A phenylalanine in a loop of the target, a DUF2188 domain-containing protein from Oxalobacteraceae, formed the centre of the site, surrounded by side chains from both chains of an antibody Fv. All structures and effects on binding described here were computed, and none was measured.

Target sequence: MHAYIVKTGDGYLYPFADDVSLTDKEDQAGHFLSMDEAHRVAQGRGYREGSYEVLAVEVDERRLIRQ

Starting antibody: VH: QVQLVQSGAEVKKPGASVKVSCKAFGYTFTDSIMHWVRQAPGQGLEWVGWINADKGKTRYAQKFQGRVTMTRDTSISTAYMELSRLRSDDTAVYYCARIHEPTLWGFDSWGQGTMVTVSS VL: DIQMTQSPSSVSASVGDRVTIACQASQYIYGFLNWYQQRPGKAPQLLIFKASNLLSGVPSRFSGSGSGTDFTLTINSLQPEDFATYYCQQMFGSPATFGGGTKLEIK

Predicted structure:
């Protein structure tokens, strides 16, 4: 399945409620469940359209639990 | 498996400082951010701050600015939280915590907690 | 700061009961809401992430719902091990904040 991550000029958004990109390691970037979710958080952190990328990544579904 | 082991309970007088340690096992310490969360007796949870174990960068909740210092020693995979000018309302259990799985956006690893008691 | 208001602050219930715990955010947080369980003397444990997703090993009698500002945790058919304190936490806006907790006690 796909999850989404946010890449900025400062690195990848970490999965925490903070206004700073905290990691240069892609595998530690916060996973978003949709592109809309990723855009909302990036823009809520003050990143303007065009100043960040939303990238799809593969996630092993066997590591995730869903309702 | 990930494990966070904290230092033992502390009793301090008002005005003193306390330094709590959190030793990490089961993952590459420098690949993660360590968070600190406290809980006063019978009260809820309060985020104190984080430290990037790799770069040493920190962020503190505004309430603790000027009184808290977070450090780490990467050679022994240990994070530290020091709180100065202690007052009785700093009495709490202090936890280190980590976001292990990026999909969760939540603290899925916790230390056992360190009780800090500040009494005159 | 985004304030998280939990209700009720405590609830008494019996084994087999259904319990619902509410959490309200002071601002729109979409689905960035976690639920934790804390047993006495233990660290909190993450139960539900992003409003409705159960962690591995969490029994199916737990469920989460809501989006925006109003969220609920529901426990169907309470078991003895479920008597604990439950906290919500928002992860949308800086800083991350917790609700005040709901203590679930045996009747």

Antibody residues carry the prefix H: or L: for the heavy or light chain and are numbered sequentially along each, while target residues have no prefix. Each step mutated the incumbent, meaning the best design so far, and was judged against it.

The first step, H:P102L, ranked worse than the starting design. This CDR-H3 proline had rested against Q28 and H31 and shared a main-chain hydrogen bond with H31, whereas the leucine variant could not be placed reliably on the target. Proline restricts backbone rotation, so it may have held the loop in a shape suited to that bond.

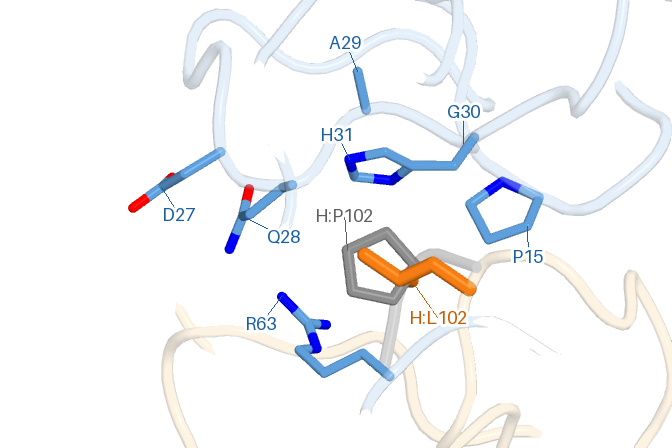
H:P102L beside target residues Q28, G30 and H31, with the old side chain in gray, the new one in orange and the target's residues in blue. Dashes in these pictures mark polar contacts in a single prediction; the text goes by what most predictions agree on, which may be fewer bonds.

The pair H:P102I+L:Y30N was predicted to be severely damaging. It again removed the proline facing H31, along with a CDR-L1 tyrosine that had lain against R40, and no dependable binding mode emerged. Asparagine offers an arginine much less surface than an aromatic ring does, but the loss could not be divided between the two mutations.

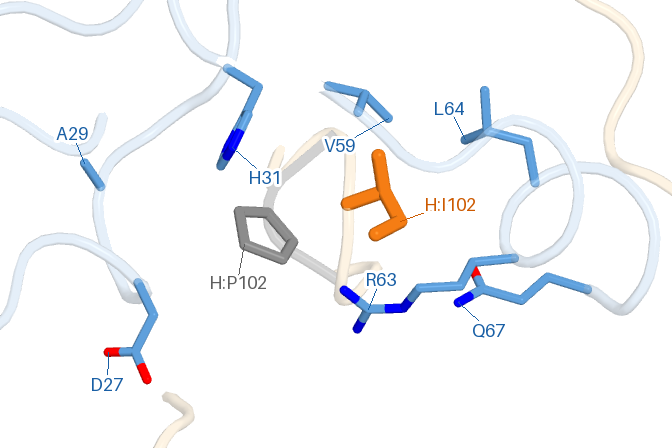
H:P102I with target residues D27, A29, H31 and R63.

With H:D31T+L:P95Y, the antibody was less likely to bind, by the model. The CDR-H1 aspartate had packed against K25 and formed a salt bridge with it, besides making a backbone hydrogen bond to Q28. The CDR-L3 proline had only grazed A17. The variant's placement was uncertain, leaving both the lost charge and a change in loop shape as possible causes.

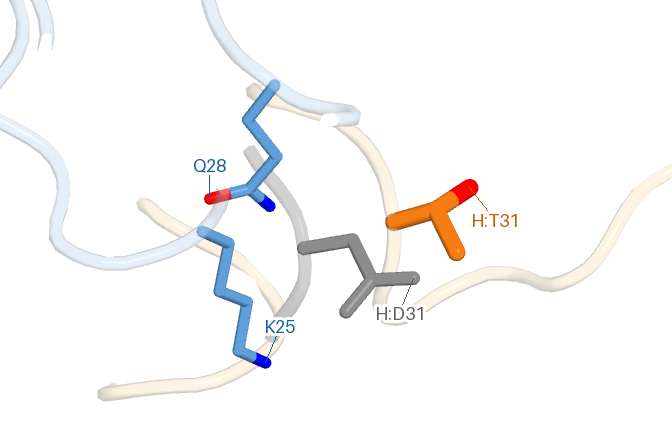
H:D31T next to target residues K25 and Q28.

Next, H:K55R+H:W105L ranked far worse. The CDR-H2 lysine had paired with D24, and arginine kept its charge. The CDR-H3 tryptophan had lain across P15, F16, G30 and F32 while hydrogen bonding to the backbone of H31. Leucine has neither that breadth nor a side-chain donor, making it the likelier cause, although the step did not isolate it and gave no trustworthy complex.

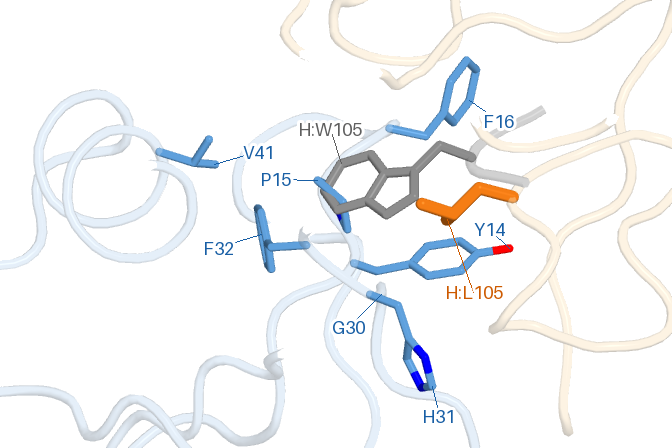
H:W105L among target residues P15, F16, G30, H31 and F32.

The single mutation L:S94W was predicted to be damaging. The CDR-L3 serine had sat against D18, and with tryptophan the model did not settle on an arrangement of the partners. A large, mostly nonpolar ring may have been a poor neighbour for this acidic loop.

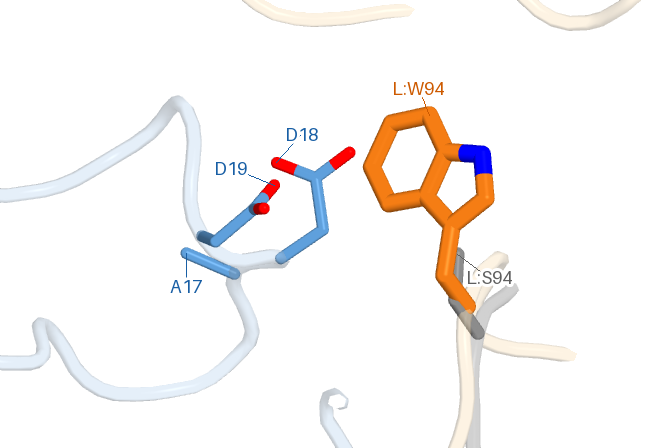
L:S94W beside target residues A17, D18 and D19.

H:I33F ranked far better and replaced the starting design as the incumbent. In CDR-H1, isoleucine had packed only against Y14, whereas phenylalanine covered both Y14 and S21. Nearby, H:H35 gained a hydrogen bond to Y14, H:W50 came against S21, and H:D54 against K25. The larger, flat side chain probably filled spare room and helped the neighbouring residues seat more closely.

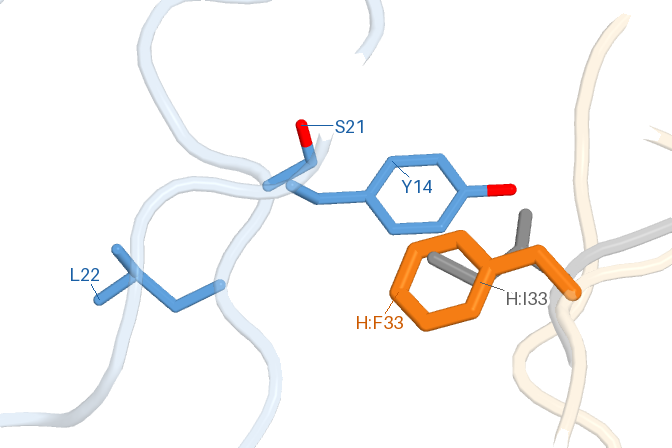
H:I33F with target residues Y14, S21 and L22.

On that background, H:D54N made binding less likely, by the model. The CDR-H2 aspartate had lain close to the like-charged D24, but it had also packed against K25 and formed a salt bridge with it. Asparagine merely brushed D24. Elsewhere, H:D31 gained a salt bridge to K25 and L:S60 lost its contact with R66. The aspartate's attraction to K25 apparently outweighed its repulsion from D24.

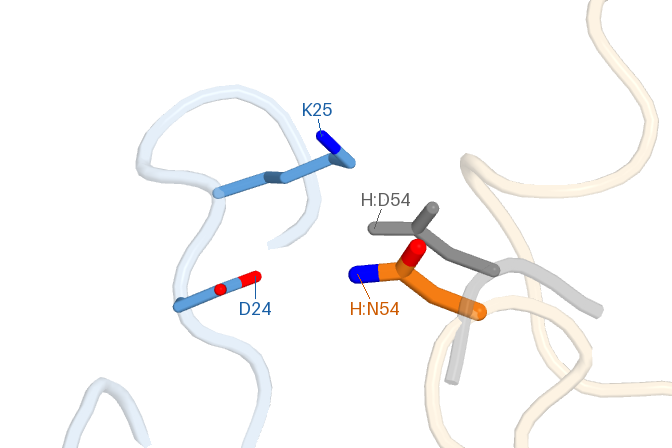
H:D54N near target residues D24 and K25.

The combination H:H100V+L:M91A ranked far worse than the incumbent. The CDR-H3 histidine had made only marginal contact with Q28, while the CDR-L3 methionine had been part of the wall around F16. Alanine may have opened a gap there, or valine may have disturbed the heavy-chain loop. No reliable structure was obtained to distinguish these possibilities.

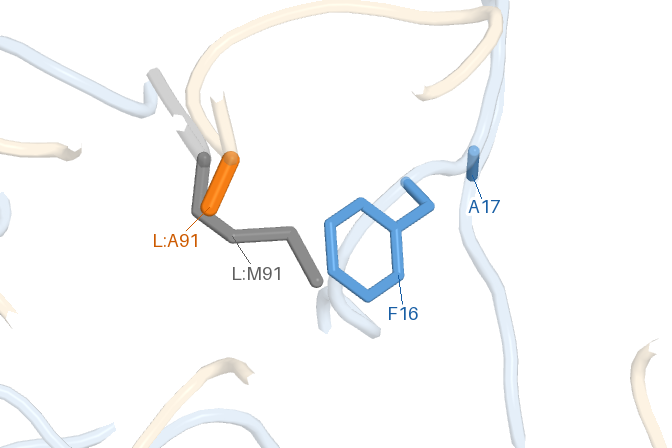
L:M91A beside target residues F16 and A17.

H:E101W was predicted to be strongly damaging. The CDR-H3 glutamate had formed a salt bridge with R63 and leaned on L64, whereas tryptophan found no lasting contact. Although L:F92 gained a backbone hydrogen bond to R45, the hydrogen bonds from H:W50 to D18 and from H:P102 to H31 disappeared, as did the packing of H:W105 against F16. The bulky ring therefore seemed to unsettle the core of the interface as well as removing a charge pair.

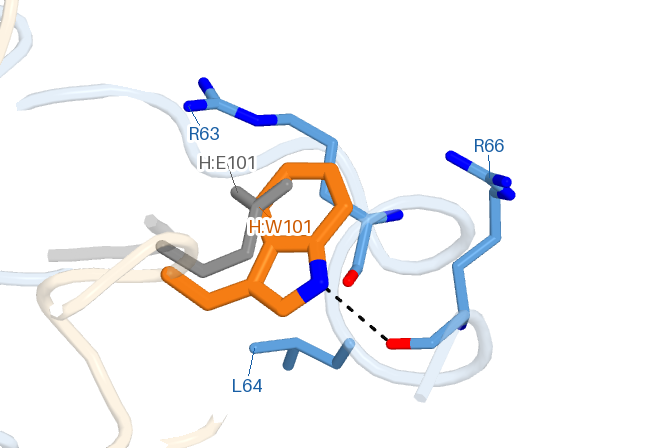
H:E101W with target residues R63, L64 and R66.

The variant L:F92D was more likely to bind, by the model, and became the incumbent. In CDR-L3, packing against V41 gave way to a salt bridge with R40 on the same helix. Farther away, H:T103 gained contact with L64 and L:S56 with I65, while H:D54 lost its packing with K25, L:F49 its packing with I65, and L:L54 its main-chain bond to R66. A polar residue plausibly suited the surroundings of R40 better than phenylalanine, though these scattered shifts obscured any single cause.

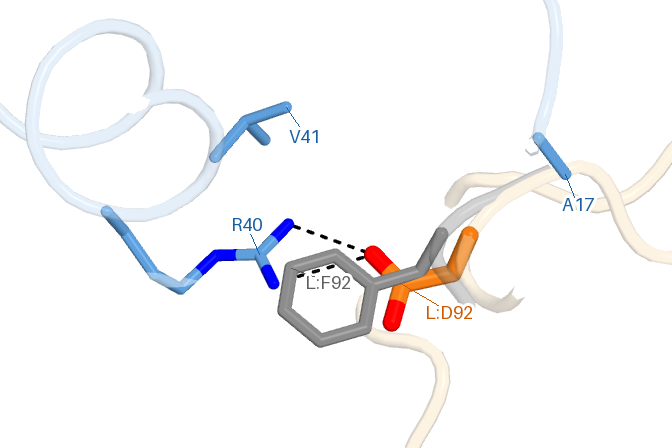
L:F92D among target residues A17, R40 and V41.

H:I99V+H:P102N, both in CDR-H3, ranked far worse. The isoleucine had touched Y14, P15 and F16, and the proline Q28 and H31, but the variant had no well-defined position on the target. Valine may have left a cavity beside F16. The result also fitted a need for the rigidity of proline, since every variant lacking it had ranked below its incumbent.

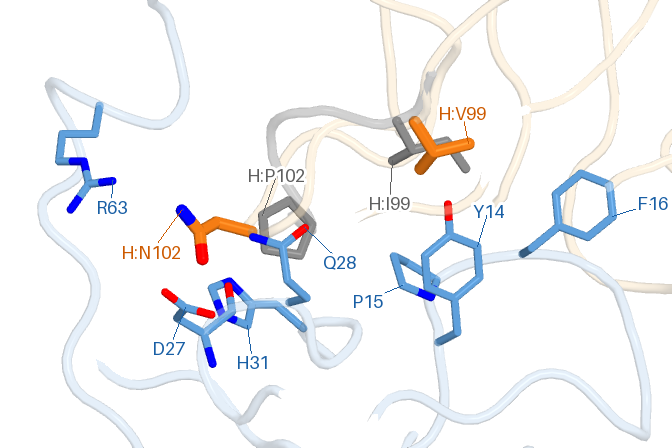
H:I99V+H:P102N laid onto the earlier design's pose, with target residues Y14, P15, F16, Q28 and H31.

H:R59M+H:L104Y was predicted to be advantageous, and both mutations were carried forward. The CDR-H2 arginine had formed salt bridges with D18 and D19 and packed against V20. Methionine only skimmed V20, and H:W50 lost its packing with D18. In CDR-H3, leucine had scarcely reached L64, whereas tyrosine lay against it and hydrogen bonded to its backbone. That added reach may have helped, and exposed salt bridges often contribute little because water competes for the charges, but neither mutation was tested alone.

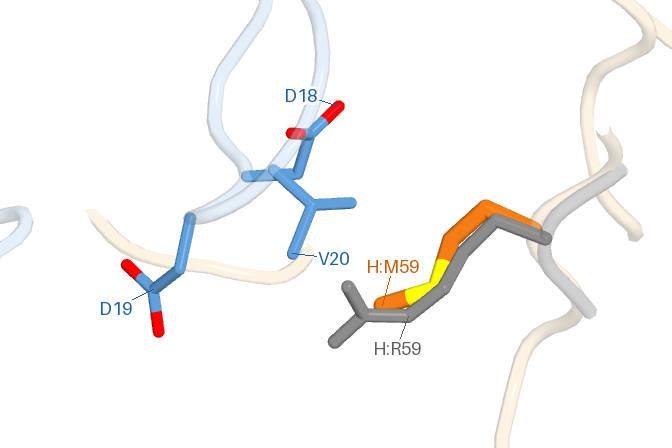
H:R59M beside target residues D18, D19 and V20.

L:D92Q was predicted to be tolerated, ranking about level with the incumbent, which kept its aspartate. Glutamine gave up the salt bridge to R40 and lightly touched A17. Meanwhile, L:S94 gained a main-chain hydrogen bond with A17, and H:T103 lost contact with L64. The salt bridge thus appeared replaceable, suggesting that the earlier gain here owed more to exchanging phenylalanine for a polar residue than to charge itself.

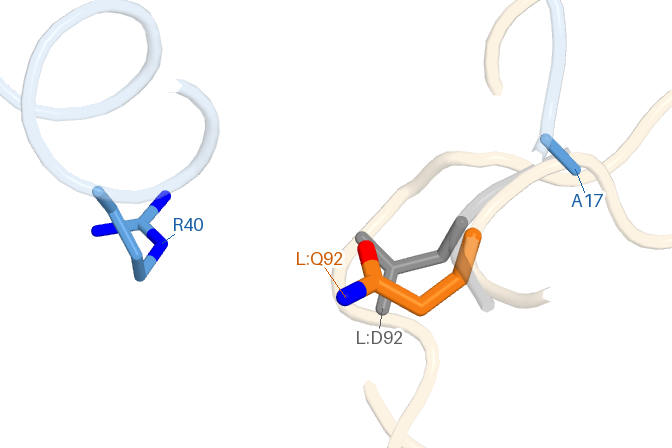
L:D92Q with target residues A17 and R40.

With H:W105F, the design was far less likely to bind, by the model, and its orientation on the target became uncertain. Phenylalanine remained aromatic, but it offered less surface to P15, F16, G30 and F32 and had no ring nitrogen to bond with the backbone of H31. Made alone, this mutation suggested that the position depended on the size of tryptophan, its hydrogen bond, or both.

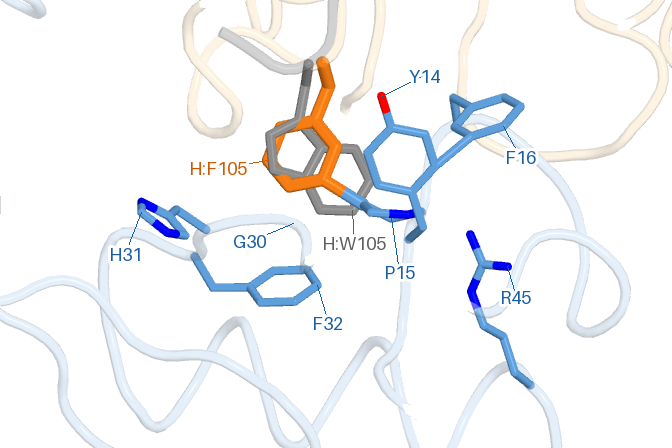
H:W105F among target residues P15, F16, G30, H31 and F32.

L:S94T ranked far worse. Threonine kept the contact that serine had made with D18 and added a hydrogen bond to D19, so the contacts did not explain the result. Serine had now been preferred to both a very large replacement and a closely similar one.

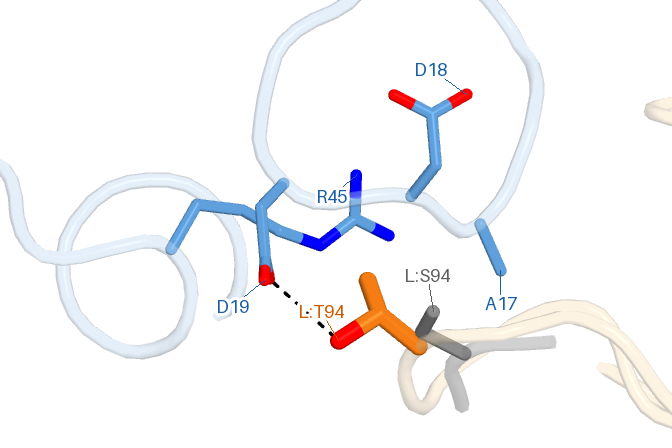
L:S94T near target residues A17, D18, D19 and R45.

The best design overall carried H:I33F+H:R59M+H:L104Y+L:F92D. It ranked far better than the starting antibody, and its interface was predicted with confidence.

Final antibody: VH: QVQLVQSGAEVKKPGASVKVSCKAFGYTFTDSFMHWVRQAPGQGLEWVGWINADKGKTMYAQKFQGRVTMTRDTSISTAYMELSRLRSDDTAVYYCARIHEPTYWGFDSWGQGTMVTVSS VL: DIQMTQSPSSVSASVGDRVTIACQASQYIYGFLNWYQQRPGKAPQLLIFKASNLLSGVPSRFSGSGSGTDFTLTINSLQPEDFATYYCQQMDGSPATFGGGTKLEIK

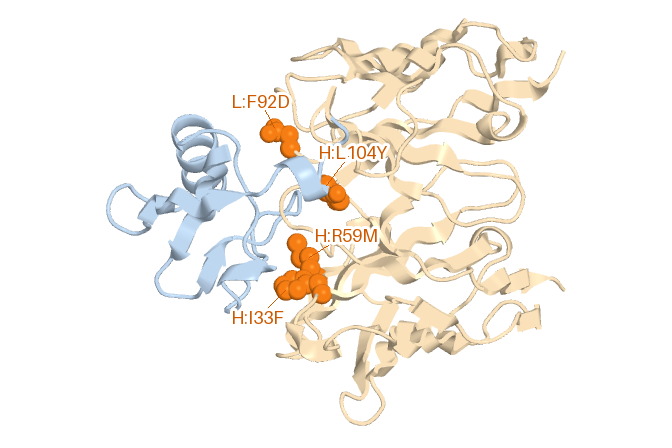
The whole final complex, with the target in pale blue, the antibody in pale orange and the side chains that differ from the start as orange spheres.

Taken together, the predictions favored a binder that enclosed F16 in aromatic and aliphatic side chains, supplied here by H:H35, H:W47, H:W50, H:I99, H:W105, H:F107, L:M91 and L:A96. The clearest preferences were for tryptophan at H:105, proline at H:102 against H31, and phenylalanine over isoleucine at H:33, covering Y14 and S21. Around this core, they favored aspartate at H:54 facing K25, glutamate over tryptophan at H:101, serine at L:94, and a polar residue, either aspartate or glutamine, at L:92. Tyrosine at H:104, reaching L64, was supported only together with methionine at H:59. The changes to avoid, by the model, were shrinking the side chains around F16, replacing the CDR-H3 proline, neutralizing H:D54, and adding bulk at H:101 or L:94, where even one extra methyl group was predicted to be very costly.